# Substitutions in a nanobody against a Nitrosopumilaceae lyase

The target is a lyase from Nitrosopumilaceae, or possibly one domain of it: MNGFLFLISLLVLSTGIAYAQPLDQIHSQITSNDDISAVIQLDWNYDELVKKYEIGCVSCIPNTSYFSTETSFNLKNVTAFPNSSYAMLYIIAYDSNDEIIDAKQILVDIKS

The starting nanobody, numbered sequentially rather than by an antibody scheme: EVQLVESGGGLVQAGGSLRLSCVASGINSRYNIVAWYRQPPGNERDWVATIAYKDANSADSVKGRFTVSRDNAKNTLYLQMNSLEPEDTATYYCWDFKYKIWGQGTLVTVSS

Computed backbone of the complex, before any changes:
């Protein structure tokens, strides 16, 4: 449940929206890039239902993944899809029963 | 045993449509990150589209023409392909990011 009692931004927008999912807001930032690979810092919001996260790279060869209990991760050696300037990362959220409760993709332009 | 099986490929005229299916067995794919890739004859395997829970993304070359979706009751990933062009000719594969497995592929041939 989000607040039905919004302050100023209440307005209208938020009244018909379902409550937030664990990975609704992810911030990504390229912290290093040498035209071959990038280092990407990921940050997202805490959710009490999440036991752990899996973070990985869709575009990388080989695909890599890591587990973490924190809401930030510094992912190294990120490469773009073949013939593309874009890399794609993912985060999977697991609950206390090791069931997936949310998953998100993050598209990042690393060759612009 | 975890398996992905693609189907729905075939010969189609340019401008036509096809719907590909990727049936997963031995896994619950509701929240899994699953992608479609394609390999044109004599070329490397290219990313087409990925779905993570409710979050779908597609390559610029197919954006607006191809739609990825999921039917959790049937444990099936779909790729709806509209406005097909000869350059869409390829073997289409699905890939599961959790189990790190490919399907066997389904051939799509688009004639002019």
């Amino acid at each position: 449940m989000n607040g039905f009692l919004f302050l100023i931004s209440l307005l209208v927008l938020s009244t018909g929206i379902a409550y937030a999912q664990p990975l609704d807001q992810i911030h990504s930032q390229i912290t290093s890039n040498d035209d071959i690979s990038a280092v990407i810092q990921l940050d997202w919001n805490y959710d009490e239902l999440v036991k752990k996260y899996e973070i990985g790279c869709v575009s990388c060869i080989p695909n890599t993944s890591y587990f973490s209990t924190e809401t930030s991760f510094n992912l190294k050696n990120v490469t773009a899809f073949p013939n593309s300037s874009y890399a794609m990362l993912y985060i999977i959220a697991y609950d206390s029963n090791d069931e997936i409760i949310d998953a998100k993709q993050i598209l990042v332009d690393i060759k612009s | 045993e975890v398996q992905l099986v693609e189907s729905g490929g075939g010969l189609v005229q340019a401008g036509g449509s096809l719907r590909l299916s990727c049936v997963a067995s031995g896994i619950n794919s509701r929240y899994n990150i699953v992608a479609w890739y394609r390999q044109p004859p004599g070329n490397e395997r290219d990313w087409v589209a990925t779905i993570a829970y409710k979050d779908a993304n597609s390559a610029d070359s197919v954006k607006g023409r191809f739609t990825v979706s999921r039917d959790n009751a049937k444990n099936t990933l779909y790729l709806q392909m509209n406005s097909l062009e000869p350059e869409d000719t390829a073997t289409y594969y699905c890939w599961d990011f959790k189990y790190k497995i490919w399907g066997q592929g389904t051939l799509v041939t688009v004639s002019s």

Every structure and binding outcome here comes from computation, not experiment.

## Step 1: Ala52Val + Lys98Arg

Per the model, Ala52Val + Lys98Arg probably enhances recognition of the target greatly. In the binder's CDR2 loop, Ala52 lies against target Ala103, Lys104 and Gln105; the larger valine keeps Gln105 and reaches the hydrophobic Ile92. In CDR3, Lys98 only grazes target Tyr94 and Ile100, whereas arginine forms a salt bridge with target Glu54. Either change could explain the gain, and both are carried forward.

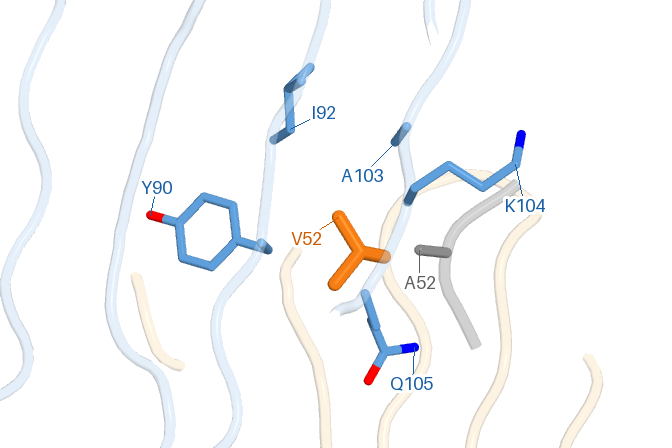
Ala52Val, with the old side chain gray, the new one orange, and target Tyr90, Ile92, Ala103, Lys104 and Gln105 blue. These views use one predicted model apiece and draw its polar contacts as dashes; the text counts only contacts that most of the models share.

## Step 2: Tyr31Leu + Tyr53Gly

With Tyr31Leu + Tyr53Gly introduced, predicted affinity falls far below that of the best design so far. Binder Tyr31, in CDR1, rests on target Ile100. Binder Tyr53, in CDR2, covers target Ile100, Asp102 and Ala103 and hydrogen-bonds to the Ile100 backbone. Neither replacement holds a contact, and the binder shifts, plausibly because two broad rings have left the same patch.

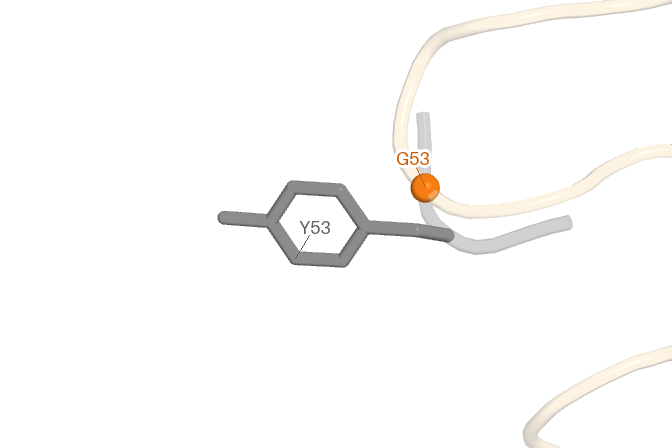
Tyr53Gly, with the old binder laid onto the new pose and no target residue near enough to draw.

## Step 3: Ile33Pro + Ala56Pro

If we introduce Ile33Pro + Ala56Pro, we see much looser predicted binding. CDR1 position 33 trades target Tyr90 for Ile100 and Ala103, while CDR2 position 56 loses its faint touch on target Gln105. The pose shifts, and binder Thr50 loses its backbone hydrogen bond to Gln105. Proline restricts the backbone and lacks an amide hydrogen, so either substitution may distort its loop.

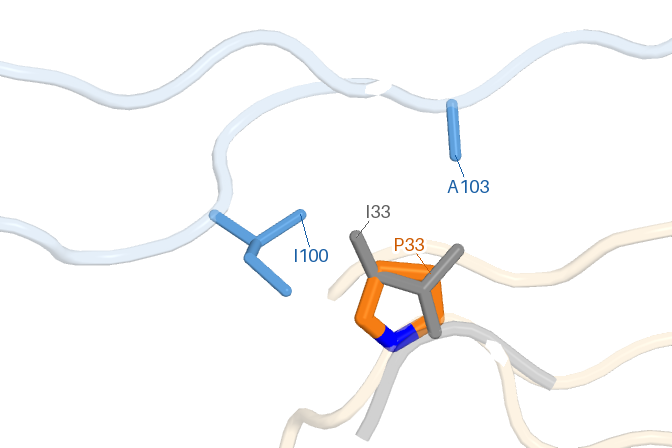
Ile33Pro beside target Ile100 and Ala103, with the old binder laid onto the new pose.

## Step 4: Tyr31Leu + Ile33Pro

Tyr31Leu + Ile33Pro versus the best design so far: a large predicted advantage to the existing design. Leu31 preserves the contact with target Ile100, and Pro33 meets target Ile92 instead of Tyr90. Elsewhere, binder Arg98 loses its salt bridge and binder Asp55 leaves target Lys104, suggesting that changes in CDR1 can unsettle the other loops.

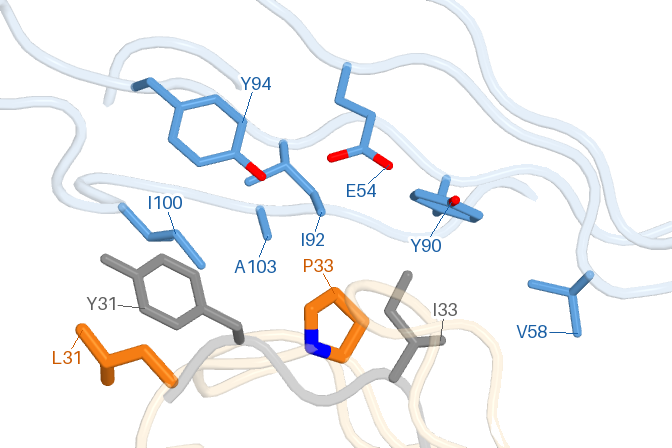
Tyr31Leu + Ile33Pro among target residues including Tyr90, Ile92 and Ile100.

## Step 5: Ile33Pro + Ala56Ile

Taken as a pair, Ile33Pro + Ala56Ile appears to disfavor binding strongly in the model. Pro33 leaves target Tyr90 for Ile92 and Ile100, and Ile56 finds no lasting partner. The binder shifts, separating its Val52 from target Ile92. Proline at 33 now accompanies a large loss with three different companions, making it the likely cause, though it is not tested alone.

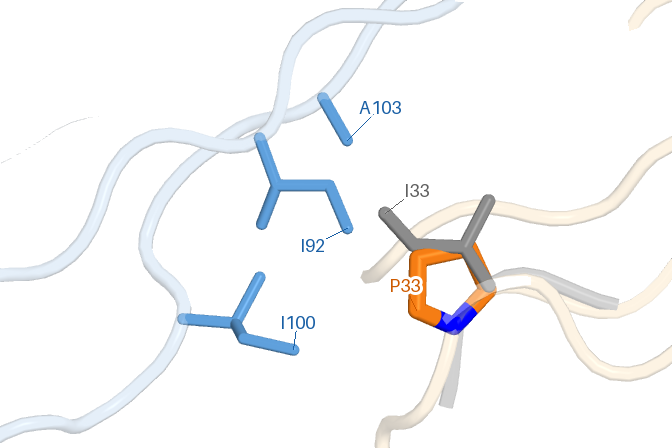
Ile33Pro near target Ile92, Ile100 and Ala103, with the old binder laid onto the new pose.

## Step 6: Tyr53Gly + Tyr99His

Per the model, Tyr53Gly + Tyr99His probably impairs recognition severely. Glycine gives up everything Tyr53 touches, while CDR3 position 99 has no stable contact before or after. The binder's Val52 also loses target Ile92, and its Arg98 loses target Glu54. The missing ring at 53 is the simpler explanation, although an indirect effect of His99 is possible.

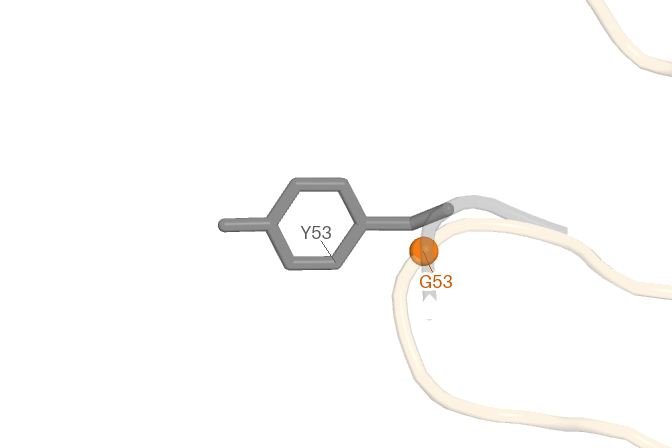
Tyr53Gly, with the old binder laid onto the new pose and no target residue within drawing range.

## Step 7: Val52Ala + Arg98Pro

With Val52Ala + Arg98Pro introduced, predicted affinity falls. The binder adopts a different pose, in which Ala52 touches target Gln105 and Leu107 but not Ile92. Pro98 cannot form the salt bridge to target Glu54 and instead sits against Ile92, Ile100 and Ala103. These nonpolar contacts apparently do not repay what is lost, so Val52 and Arg98 stay.

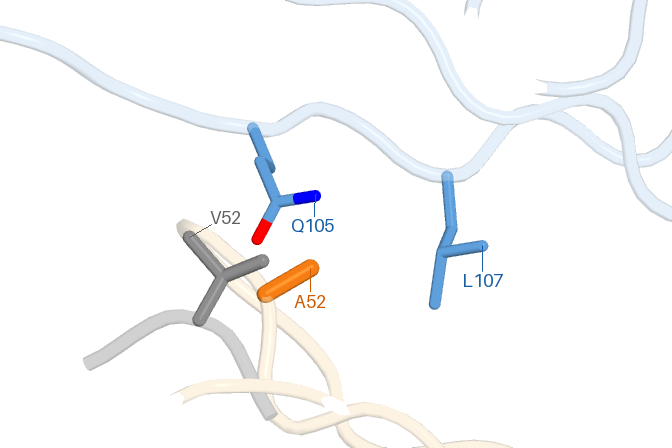
Val52Ala beside target Gln105 and Leu107, with the old binder laid onto the new pose.

## Step 8: Val34Leu + Tyr53Ala

If we introduce Val34Leu + Tyr53Ala, we can expect much looser binding. CDR1 position 34 makes no lasting contact as either residue, and Ala53 loses the tyrosine's hold on target Ile100, Asp102 and Ala103. With the other contacts unchanged, this suggests that a methyl group cannot replace the ring, though Leu34 might also strain the nanobody's interior.

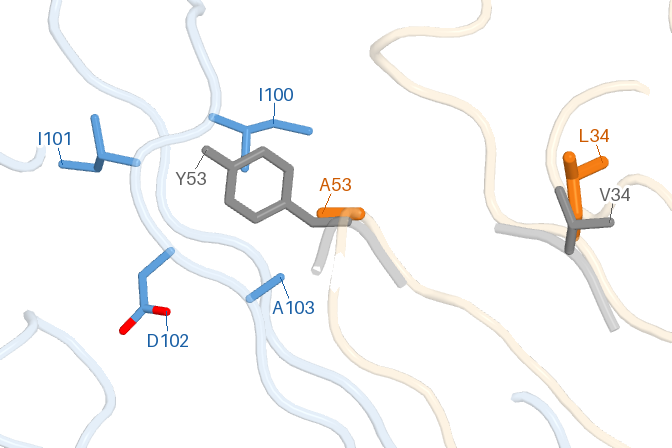
Val34Leu + Tyr53Ala, shown with target Ile100, Ile101, Asp102 and Ala103.

## Step 9: Asp55Ser + Ser58Val

Asp55Ser + Ser58Val versus the best design so far: predicted binding heavily favors the existing design. In CDR2, Asp55 lies along target Ala103 and Lys104 and makes backbone-mediated hydrogen bonds with Gln105. Serine retains only the bond from its own backbone, and binder position 58 engages the target in neither form. Shorter and uncharged, serine probably grips this target strand less well.

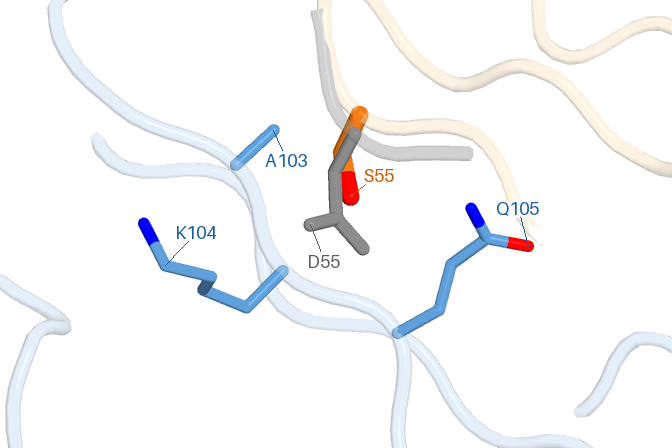
Asp55Ser beside target Ala103, Lys104 and Gln105.

## Step 10: Tyr53Asn + Asp55Asn

Taken together, Tyr53Asn + Asp55Asn appears to weaken modelled binding greatly. Asn53 only brushes target Ile100, and Asn55 abandons the target's Ala103 to Gln105 stretch for a glancing contact with Gln21. In the shifted pose, binder Lys100 gains a salt bridge to target Glu54, as it does in steps 2, 3 and 5. A new salt bridge evidently need not compensate for a dislodged CDR2.

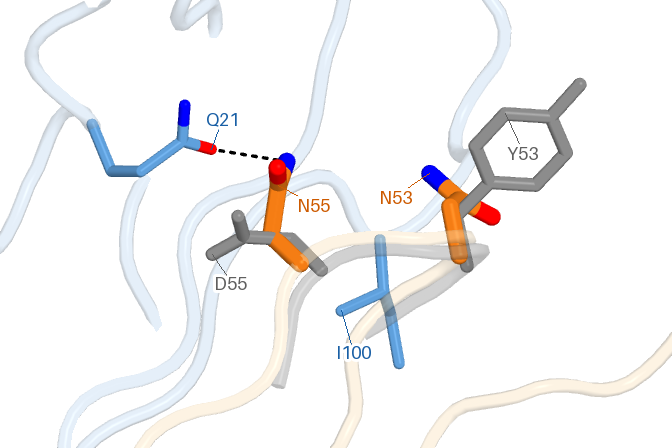
Tyr53Asn + Asp55Asn with target Gln21 and Ile100, the old binder laid onto the new pose.

## Step 11: Ile33Thr + Asp55Tyr

Per the model, Ile33Thr + Asp55Tyr probably damages recognition badly. It puts a smaller, polar residue where the binder meets target Tyr90, and a bulky ring where it bonds to target Gln105. The variant cannot be placed reliably on the target, so contacts cannot tell us which change matters.

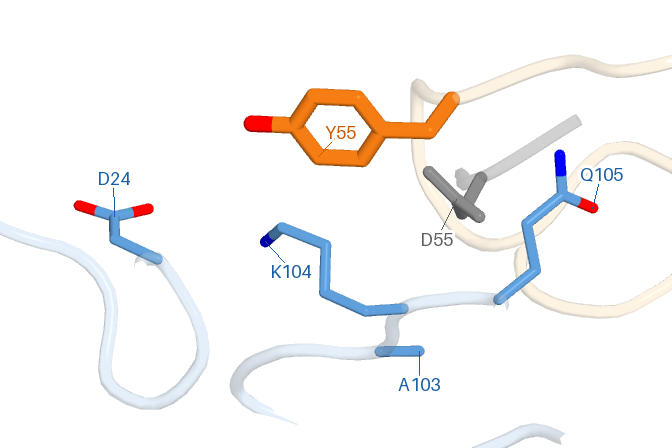
Asp55Tyr, shown with target Asp24, Ala103, Lys104 and Gln105.

## Step 12: Ser29Leu + Tyr31Arg

With Ser29Leu + Tyr31Arg introduced, predicted affinity rises. Arg31 keeps the tyrosine's contact with target Ile100 and adds both a salt bridge to Asp98 and a hydrogen bond to its backbone. A long, positive side chain plausibly suits this acidic loop. CDR1 position 29 has no stable contact either way, but may contribute indirectly. Binder Asp55 gains a further hydrogen bond to target Gln105, while binder Tyr53 loses its bond to the Ile100 backbone, which therefore seems dispensable. Both substitutions join the best design so far.

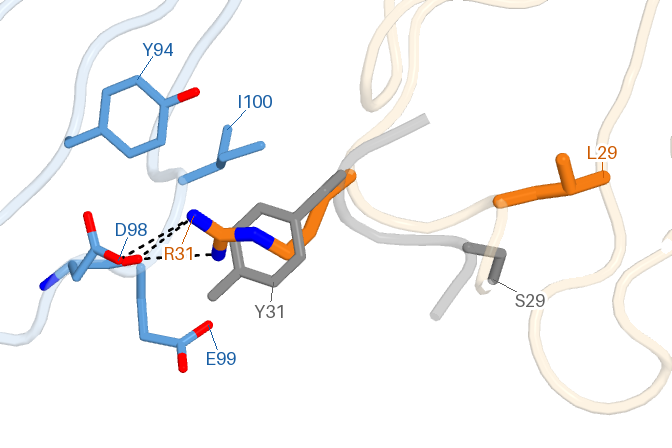
Ser29Leu + Tyr31Arg, shown with target Tyr94, Asp98, Glu99 and Ile100.

## Step 13: Arg31Tyr + Phe97Leu

If we introduce Arg31Tyr + Phe97Leu, predicted binding holds about steady. The restored Tyr31 loses target Asp98 and only skims Glu99 and Ile100. In CDR3, Leu97 touches target Val58 and Asn63 as phenylalanine does. The contacts do not explain the tie: Leu97 may offset a loss, or Arg31 may matter less than its bonds suggest. Arg31 and Phe97 are retained.

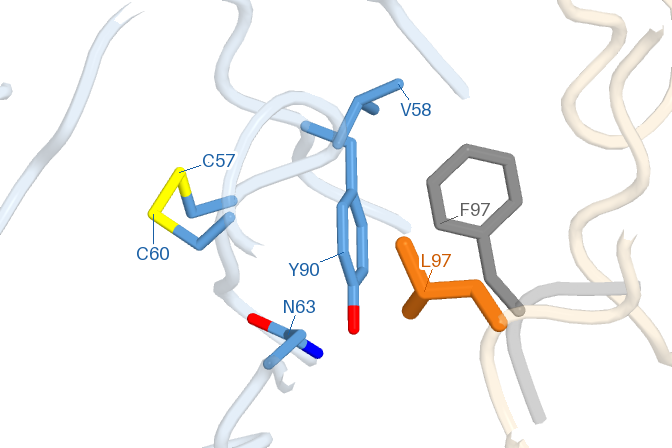
Phe97Leu among target Cys57, Val58, Cys60, Asn63 and Tyr90.

## Step 14: Thr50Ile + Phe97Trp

Thr50Ile + Phe97Trp versus the best design so far: the variant trails far behind in predicted binding. In CDR2, Thr50 lies against target Gln105 and makes a backbone hydrogen bond to it; isoleucine touches target Val58 instead. Trp97 keeps the phenylalanine's partners and adds target Cys57, but binder Arg31 loses its salt bridge, and framework Tyr37 and Trp47 release target Phe81 and Leu107, respectively. The added bulk may prevent the binder from seating closely.

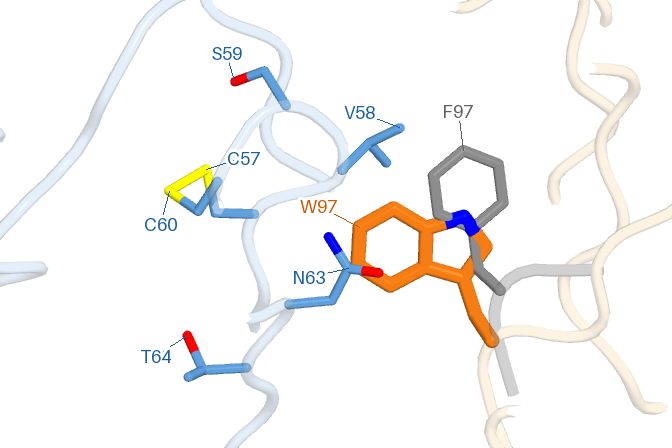
Phe97Trp among target residues including Cys57, Val58 and Asn63.

## Step 15: Val52His + Lys100Phe

Taken as a pair, Val52His + Lys100Phe appears to disfavor binding sharply in the model. Val52 nestles among target Ile92, Ala103 and Gln105, while CDR3 Lys100 scarcely reaches target Asn63. A larger, more polar histidine may fit poorly at 52, but without a trustworthy pose for the variant this remains conjecture.

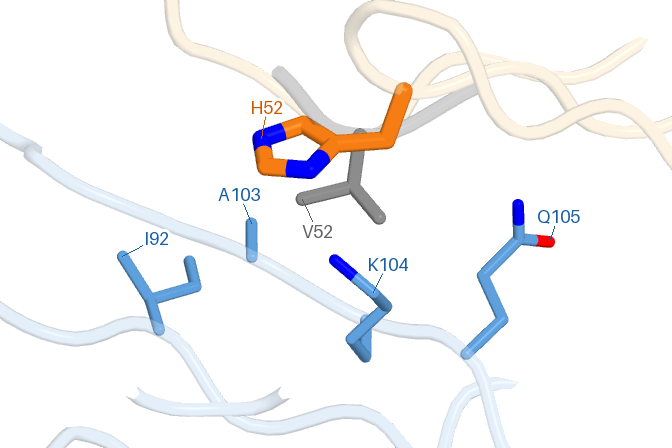
Val52His, shown with target Ile92, Ala103, Lys104 and Gln105.

## Step 16: Asp55Asn + Asn57Tyr

Per the model, Asp55Asn + Asn57Tyr probably impairs recognition greatly. The pair removes a negative charge beside target Lys104 and enlarges the CDR2 residue that touches target Met88. No dependable pose emerges, so there are no new contacts to explain the loss, and neither substitution is kept.

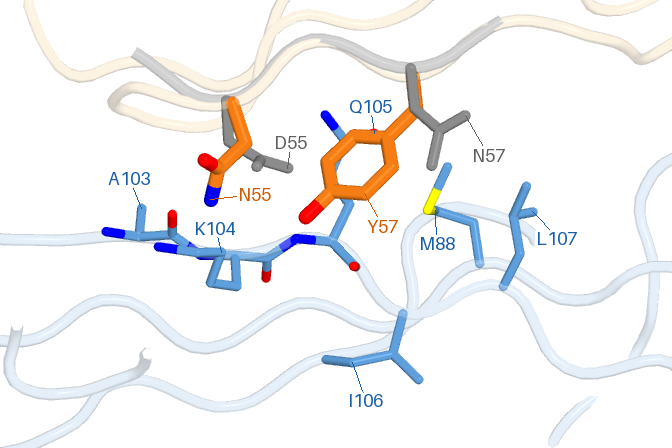
Asp55Asn + Asn57Tyr near target Met88 and Ala103 through Leu107, with the variant laid onto the earlier design's pose.

## What this target wants from a binder

The best design overall comes from step 12 and carries Ser29Leu + Tyr31Arg + Ala52Val + Lys98Arg. Its interface is confidently modelled, and its predicted binding is far better than the starting design's.

Its sequence: EVQLVESGGGLVQAGGSLRLSCVASGINLRRNIVAWYRQPPGNERDWVATIVYKDANSADSVKGRFTVSRDNAKNTLYLQMNSLEPEDTATYYCWDFRYKIWGQGTLVTVSS

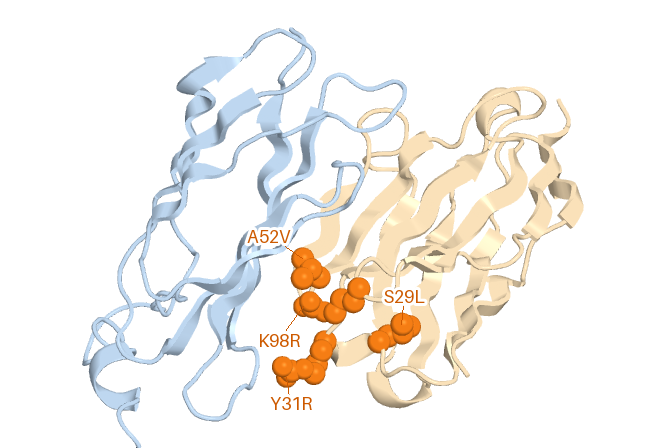
The final complex, with the target pale blue, the binder pale orange and the side chains that differ from the start as orange spheres.

The predictions favor a CDR2 fitted closely along target Ile100 to Gln105. That means a compact hydrophobic valine at 52 reaching target Ile92, a broad tyrosine ring at 53, and Thr50 and Asp55 hydrogen-bonding to target Gln105.

Around this center, they favor positive side chains facing acidic ones: binder Arg98 at target Glu54 and, less certainly, binder Arg31 at target Asp98. The binder's unchanged Arg30 likewise pairs with target Glu99. Hydrophobic packing completes the site, with binder Ile33 on target Val58, Tyr90 and Ile92, and phenylalanine, or perhaps leucine, at 97 against target Val58 and Asn63. Framework Tyr37 and Trp47, never varied, together cover target Phe81, Met88 and Leu107.

The predictions argue against proline at 33, small residues at 53, replacing Asp55 and, on thinner evidence, bulkier residues at 50, 52 or 97. Because every substitution comes with a companion, these preferences are inferences, firmest at binder positions 33, 53 and 55, where different pairings give the same result.